Target, a peptidase M23 domain-containing protein from Actinomycetes: MPLTLLLSILLALPVPHFGWPVDSARVVRRFDPPPQRWLPGHRGVDLSAPPGAVVRAAGAGTVVFVGTVAGNGVVSVSHAGGLRTTYQPVLARVTRGDHVAAGDELGLLAAGHPGCPTPACLHWGLRRGDVYLDPLALLGLGRVRLLPVERRGQR

Starting binder, an 88-residue miniprotein: DDDELEDLLDAIEERPLYRSSYEQVVRELIEVMERAGLEYYVVREPDGSTRFTVTERRGGRVVYYEIILSVEGDEIVLEYSKEEEEEQ

Predicted starting complex, target first:
Amino acid sequence: MPLTLLLSILLALPVPHFGWPVDSARVVRRFDPPPQRWLPGHRGVDLSAPPGAVVRAAGAGTVVFVGTVAGNGVVSVSHAGGLRTTYQPVLARVTRGDHVAAGDELGLLAAGHPGCPTPACLHWGLRRGDVYLDPLALLGLGRVRLLPVERRGQR
Amino acid sequence: DDDELEDLLDAIEERPLYRSSYEQVVRELIEVMERAGLEYYVVREPDGSTRFTVTERRGGRVVYYEIILSVEGDEIVLEYSKEEEEEQ
């Protein structure tokens, strides 16, 4: 006697929504972290986009940093799960403490990113704590799981 | 979040910065330390590196930074350590 098995509806789990921080992004420099923190490396990805392109929060969060590095504007956003994203060079249109949704404007992409093969590139970084991660993993394009590395106060 | 210095240090690490920006990065570090009212000392070393010793007091905790900014080849190199202690 066959029994009819009730098909369980697969519960769609809430998936954090992350998207590209610039429209029509093209990856021009990949995530290439150094083996030691103090060594040179690339702790994010570089995306080509036109100067003045709108730079958007990749996900929902809170703006935790607005400042400059080497004269270039930098914005950082804190997200759920201890994640933080960083965007440079940006002419910021947000202030520290602002709440943002995914896709909300952070500012405009500035020209003059050294090493950019086009008139402008956005450097897009991702961290959890002290660990840099490949931001393309947020988009499902390069899933990399890194074990946390505890950084000791040395040197 | 009041850790503006750490956010700046993290931003300096994220992408290559070049020798031509060295003095500007030094100024930006000092500006954050001044704006945050931190106790700090800056020493220019004979080898061209710059050492920052910084003390930040947050509630019942004290955070110590030791920051070394230097150049290797054409690129800026940042090393820093952070130690926290309970005050008292």

The site combined a hydrophobic stretch of the target (Phe65, Val69, Ala70) with a polar region (Thr86, Gln88, His123, Tyr132) and several arginines (Arg37, Arg43, Arg84, Arg96, Arg127). The binder met it mainly through its first two helices and the loop between them. All structures and binding effects here were predicted from modelled interfaces, not measured.

Each variant was compared with the parent sequence, the best design up to that point. Residues belong to the binder unless assigned to the target.

## Variant 1

The changes p.Tyr80Ser + p.Glu83Gly were predicted to render the binder far less potent than the parent sequence. No reliable complex emerged. Tyr80, on the fourth strand, had hydrogen-bonded to target Arg37, a reach that serine probably lacked. Glu83 had no regular partner, but glycine could have loosened the strand.

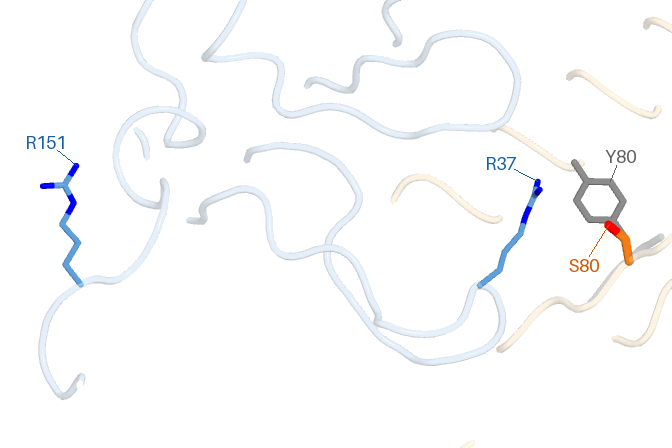
The change p.Tyr80Ser near target Arg37 and Arg151, with the old side chain gray, the new one orange and target residues blue. Throughout, dashed lines are the polar contacts of just the one model drawn; the text goes by what most predictions agree on, which may be fewer bonds.

## Variant 2

The best estimate was that p.Glu75Asp + p.Lys82Arg left binding unchanged. Both changes preserved charge on the fourth strand. Residue 75 only grazed target Pro40 in either form, and residue 82 stayed uninvolved. The parent sequence was retained.

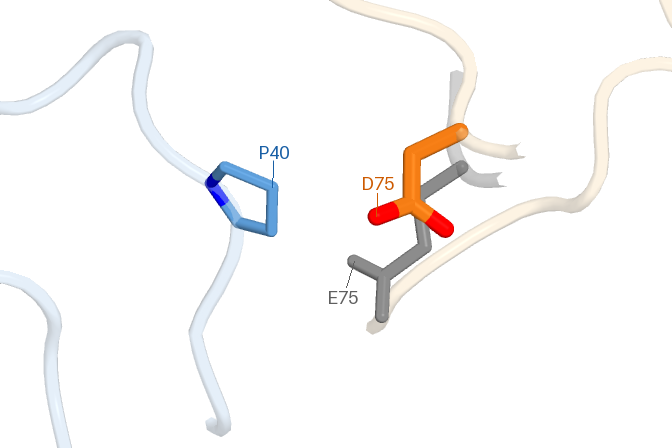
The change p.Glu75Asp beside target Pro40.

## Variant 3

With p.Glu13Lys + p.Glu28Arg, predicted target engagement was greatly reduced, and the binder's placement became uncertain. Glu13, in helix 1, had formed a salt bridge with target Arg37 and a hydrogen bond with target Tyr132. Glu28, in helix 2, had hydrogen-bonded to target Thr68 and the backbone of target Ala70 and Gly71. Both sites appeared suited to hydrogen-bond acceptors, which neither new side chain supplied.

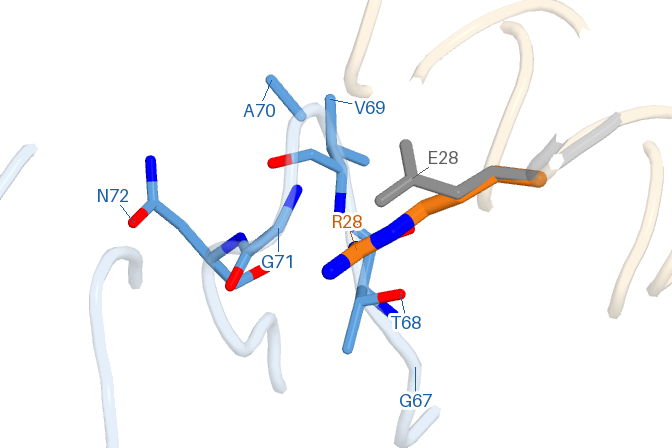
The change p.Glu28Arg, overlaid on the parent pose, with target Thr68, Val69, Ala70 and Gly71.

## Variant 4

The p.Asp10Ser + p.Arg15Lys variant was dropped, as it was predicted to bind much worse and found no dependable orientation. Serine could not reproduce the salt bridges from Asp10, in helix 1, to target Arg37 and Arg127. Loop residue Arg15 had hydrogen-bonded to target Gln88 and lain against target His113 and His123. Lysine kept the charge but lacked the flat guanidinium group that may have suited those rings.

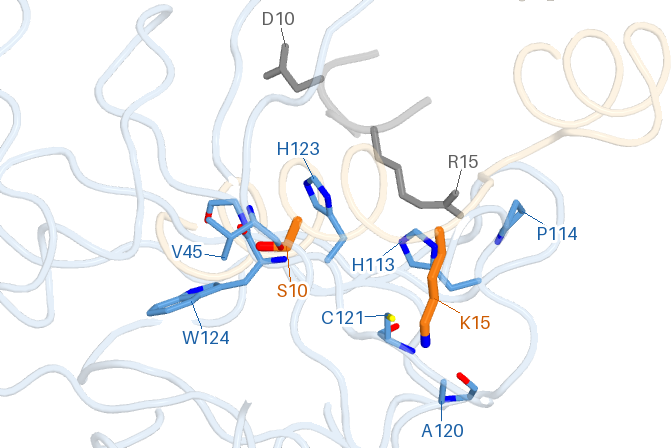
The changes p.Asp10Ser + p.Arg15Lys, overlaid on the parent pose, near target His113, Pro114 and His123.

## Variant 5

Checked in silico, p.Glu14Lys + p.Arg15Ile + p.Val77Ile looked like a severe downgrade, without a credible docked structure. Glu14, at the end of helix 1, had hydrogen-bonded to target Thr86 and His123, and Arg15 to target Gln88. Changing both probably disrupted this polar network, since isoleucine has no side-chain donor and lysine offers a different bonding geometry. Val77 had merely brushed target Trp38.

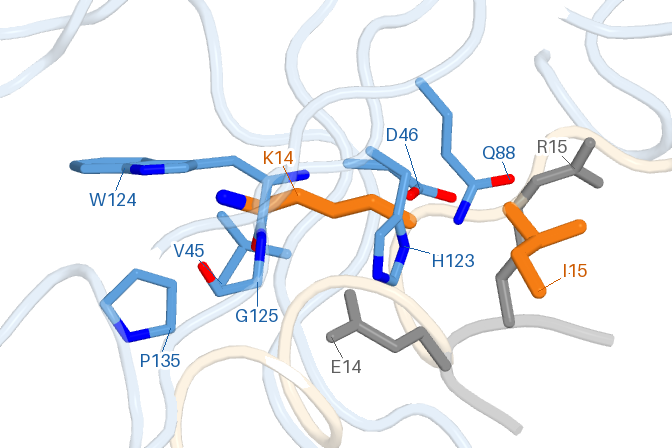
The changes p.Glu14Lys + p.Arg15Ile, overlaid on the parent pose, near target Gln88, His123 and Gly125.

## Variant 6

Relative to the parent sequence, p.Ile12Tyr + p.Leu17Asp was expected to bind far worse, and its position on the target was unresolved. Ile12 in helix 1 and Leu17 in the loop had both rested on target Val69. Tyrosine may have crowded this hydrophobic contact, while aspartate would have brought a charge to it.

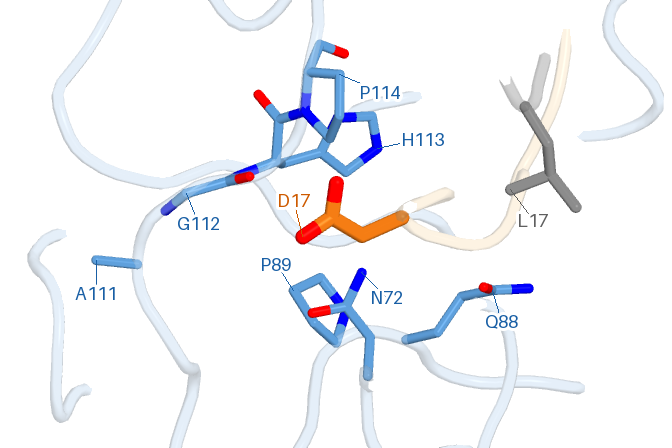
The change p.Leu17Asp, overlaid on the parent pose, near target Gln88, His113 and Pro114.

## Variant 7

The changes p.Glu13Pro + p.Glu28Ala + p.Glu83Pro made the binder much less potent in the prediction, with no convincing binding mode. Alanine lacked the carboxylate with which Glu28 had gripped target Thr68, Ala70 and Gly71. Proline removed the charge that Glu13 had offered target Arg37, and could have distorted both helix 1 and the fourth strand.

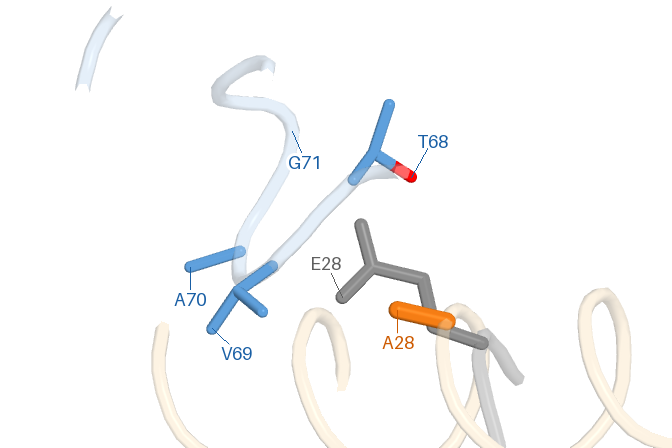
The change p.Glu28Ala, overlaid on the parent pose, with target Thr68 through Gly71.

## Variant 8

The modelling suggested that p.Asp7Ala + p.Pro16Glu strengthened binding. Ala7, in helix 1, kept the contact with target Phe65 but surrendered the salt bridge to target Arg84, which Asp10 took up while releasing target Arg37. In the loop, Glu16 paired with target Arg29, which proline had only skimmed.

Glu13 also gained target Arg127 as a partner, while Glu14 lost its backbone hydrogen bond to target Arg43. The benefit plausibly came from redistributed charge pairs, though neither change was tested alone. This variant became the parent sequence.

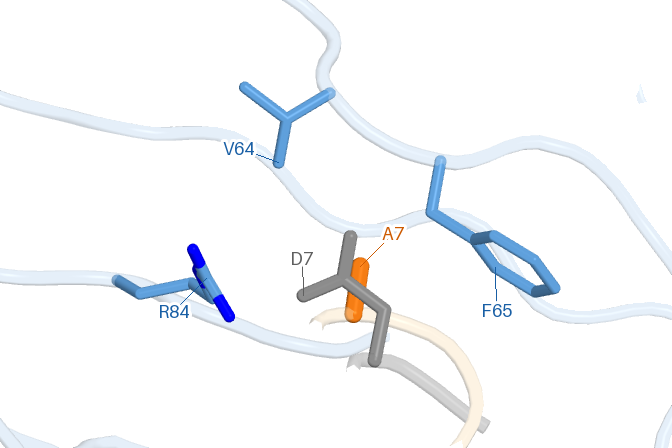
The change p.Asp7Ala with target Val64, Phe65 and Arg84.

## Variant 9

The computed effect of p.Asp1Ser + p.Glu13Leu + p.Glu83Val was a steep fall in engagement, leaving no trustworthy complex. Of these residues, only Glu13 had held the target, through target Arg37, Arg127 and Tyr132. Leucine could supply neither the salt bridges nor the hydrogen bond, making it the likeliest cause.

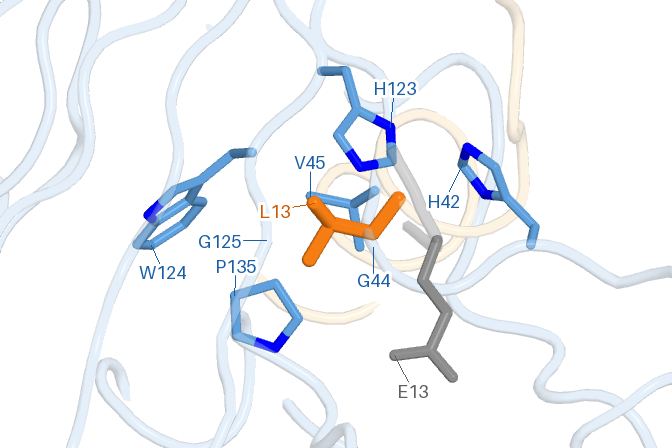
The change p.Glu13Leu, overlaid on the parent pose, near target His42, Gly44 and His123.

## Variant 10

The p.Glu13Gln + p.Val32Arg + p.Glu83Tyr variant was set aside, with far weaker predicted binding and an undetermined placement. Glutamine kept the shape of Glu13 but not its charge, suggesting that hydrogen bonding alone was insufficient beside the target's arginines. Val32, in helix 2, and Glu83 had no persistent contacts, but their replacements may have contributed.

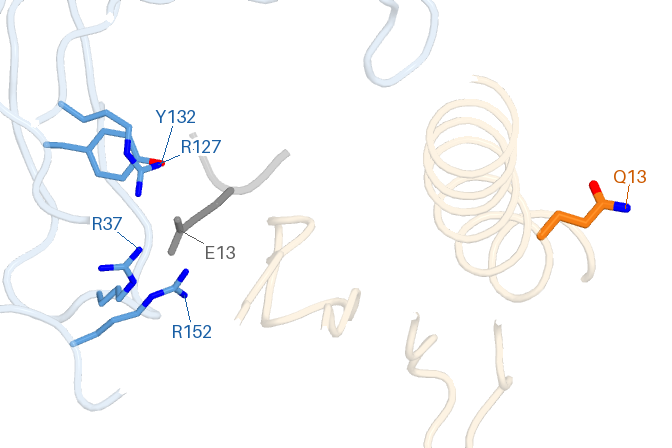
The change p.Glu13Gln, overlaid on the parent pose, with target Arg37, Arg127 and Tyr132.

## Variant 11

In silico, p.Ala7Ile + p.Glu72Arg + p.Glu75His looked like an upgrade. Where alanine had met only target Phe65, Ile7 also reached target Val64 and Arg84. Neither new strand residue held the target, and Glu14 lost its hydrogen bond to target Thr86. Fuller nonpolar packing at position 7 was the most direct explanation, although it was not isolated. All three changes entered the parent sequence.

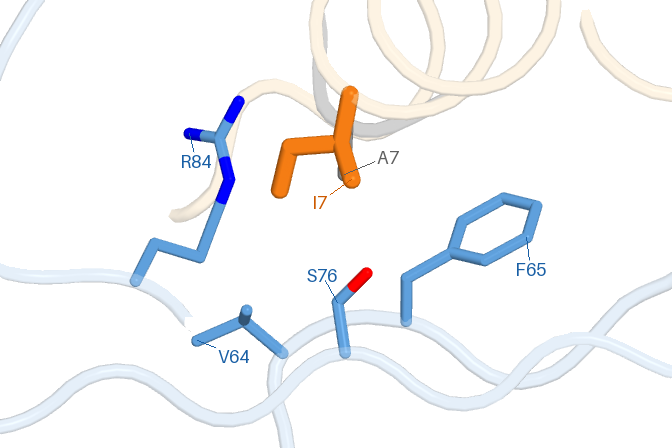
The change p.Ala7Ile with target Val64, Phe65, Ser76 and Arg84.

## Variant 12

Against the parent sequence, p.Ala11Tyr + p.Glu14Ser + p.Gln24Ala probably bound far worse, according to a model that could not settle its orientation. Ala11, in helix 1, had sat close to target Val69, Val74 and Gln88, perhaps leaving no room for a ring. The shorter replacements also risked the contacts of Glu14 with target His123 and Tyr132, and of Gln24, in helix 2, with target Ala70 and Gly71.

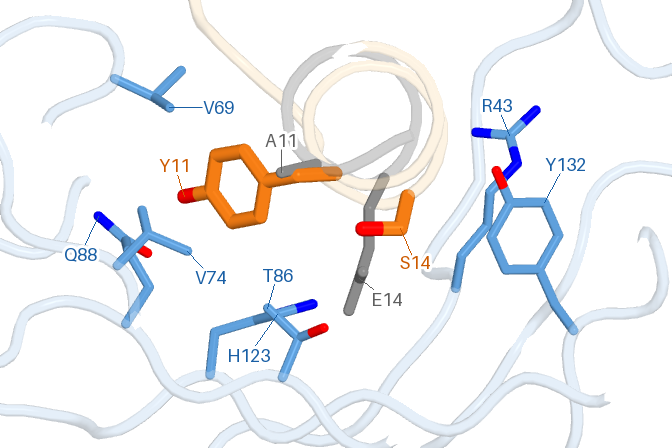
The changes p.Ala11Tyr + p.Glu14Ser with target Val69, Val74, His123 and Tyr132.

## Variant 13

The changes p.Glu16Ile + p.Tyr18Glu + p.Arg72Lys were computed to render the binder far less potent. Glu16 had formed a salt bridge with target Arg29 and a hydrogen bond with the backbone of target Gly41, whereas isoleucine only grazed both. Residues 18 and 72 remained marginal. The lost polar contacts probably outweighed new packing elsewhere, including Glu13 against target Tyr132.

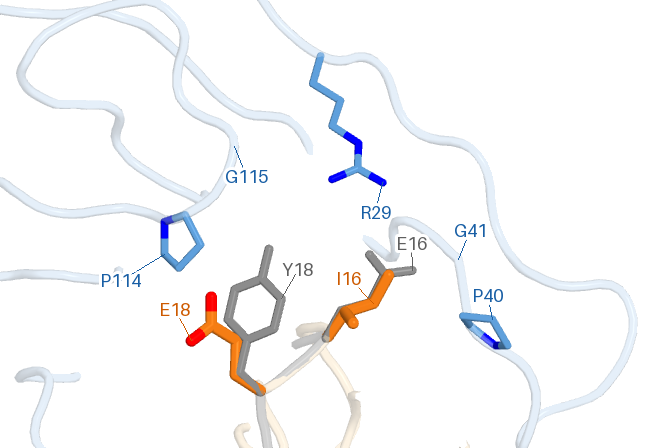
The changes p.Glu16Ile + p.Tyr18Glu with target Arg29, Gly41 and Pro114.

## Variant 14

The prediction was that p.Asp2Glu + p.Glu14Arg + p.Glu86Pro strengthened binding. Arg14 kept the contacts with target His123 and Tyr132, extended to target Gly125 and Arg43, and hydrogen-bonded to the backbone of the latter. Near the N-terminus, Glu2 stayed against target Val64 and exchanged a backbone hydrogen bond to target Arg96 for a salt bridge with target Arg84. Pro86 made no lasting contact.

Glu6 gained salt bridges to target Arg84 and Arg127, though near the like charge of target Asp130. Glu13 lost its pairing with target Arg127, and Glu16 its bond to target Gly41. Arg14 itself lay near target Arg127, but its broad packing may have offset the repulsion. Since lysine and serine had appeared here in poorly predicted variants, shape and hydrogen bonding may have mattered more than charge. The three changes were carried forward together.

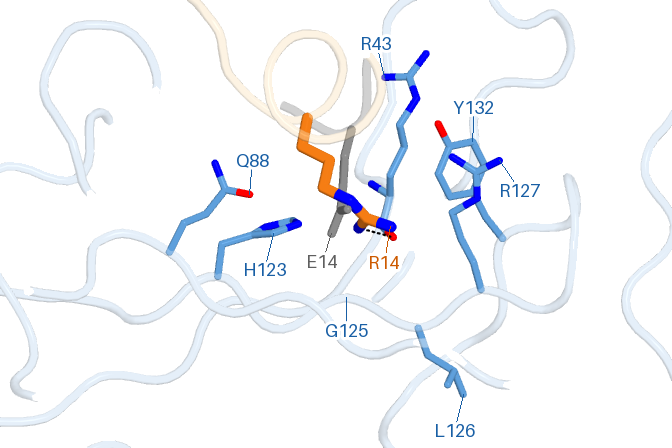
The change p.Glu14Arg with target Arg43, His123, Gly125, Arg127 and Tyr132.

## Variant 15

Under p.Glu34Lys + p.Glu39Pro, modelled engagement was sharply reduced. Neither position, in helix 2 and the first strand respectively, held the target before or after. Yet Glu6 lost its salt bridge to target Arg84, and Arg14 its hydrogen bond to target His123. The effect was presumably indirect, and the contacts did not reveal its origin.

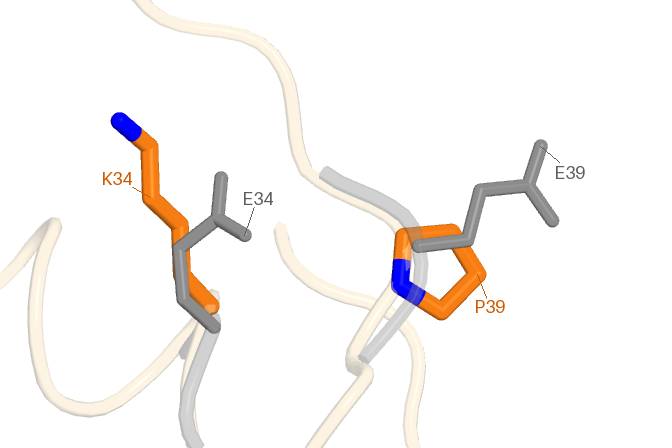
The changes p.Glu34Lys + p.Glu39Pro, with no target residue near enough to be drawn.

## Variant 16

The p.Glu4Asp + p.Ala11Leu + p.Val25Ser variant was discarded, being predicted to bind much worse and lacking a well-defined complex. Ala11 now sat against target Val74, and leucine, like tyrosine earlier, may have been too large. Aspartate shortened the reach of Glu4, in helix 1, toward target Phe65 and Arg96. Serine offered less nonpolar surface than Val25, in helix 2, had given target Ala70.

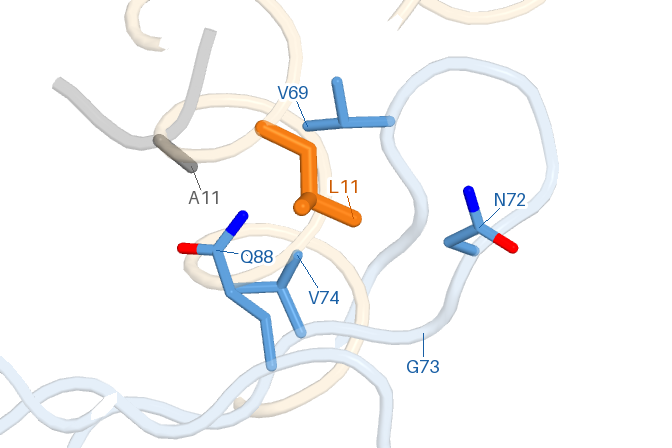
The change p.Ala11Leu, overlaid on the parent pose, with target Val69, Val74 and Gln88.

## Variant 17

Assessed computationally, p.Ser21Ala + p.Val43Thr + p.Leu78Val looked like a major downgrade, with no secure placement. Only Ser21, in helix 2, had touched the target, at its Ala70. The two strand changes might have disturbed the binder's fold, but the contacts did not explain so large a loss.

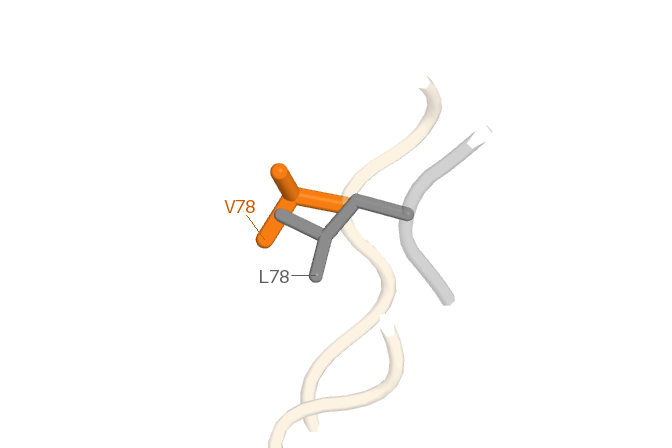
The change p.Leu78Val, overlaid on the parent pose, with no target residue within drawing range.

## What the predictions favored

Variant 14 was the best design overall, with a confidently modelled interface and far better predicted binding than the starting binder.

Final sequence: DEDELEILLDAIERRELYRSSYEQVVRELIEVMERAGLEYYVVREPDGSTRFTVTERRGGRVVYYEIILSVRGDHIVLEYSKEEEPEQ

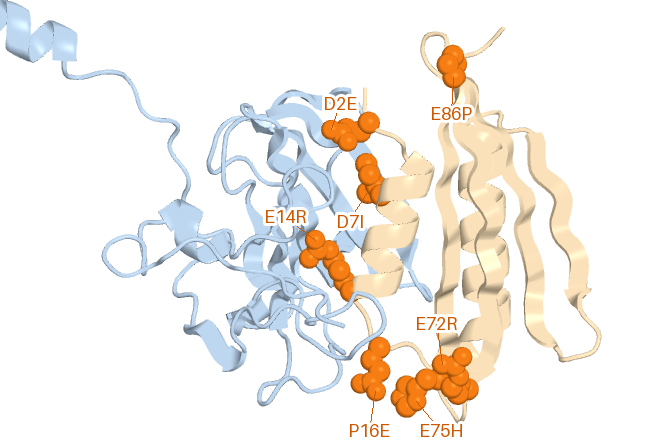
The final complex, with the target pale blue, the binder pale orange and side chains that differ from the start as orange spheres.

The predictions favored nonpolar side chains along the target's hydrophobic stretch: Ile7, Leu8 and Val32 on target Phe65, Ile12 and Leu17 on target Val69, and Val25 on target Ala70. Position 11, facing target Val74, appeared to need a small residue.

Around this packing, they favored acids at positions 2, 4, 6 and 10, facing target Arg84, Arg96 and Arg127. Glu13 and Glu16 also seemed worth keeping, although their salt bridges were absent from the final model. Specific polar contacts completed the interface, with Arg14 against target Arg43 and His123, Arg15 on target Gln88, Glu28 bonded to target Thr68, Ala70 and Gly71, and Tyr80 bonded to target Arg37.

Because changes always came in groups, individual preferences remained inferences. Taken together, the predictions argued against bulk at position 11, charge beside target Val69 at position 17, and loss of the carboxylates at positions 10, 13, 16 and 28. They also cautioned against assuming that residues away from the interface could be changed freely.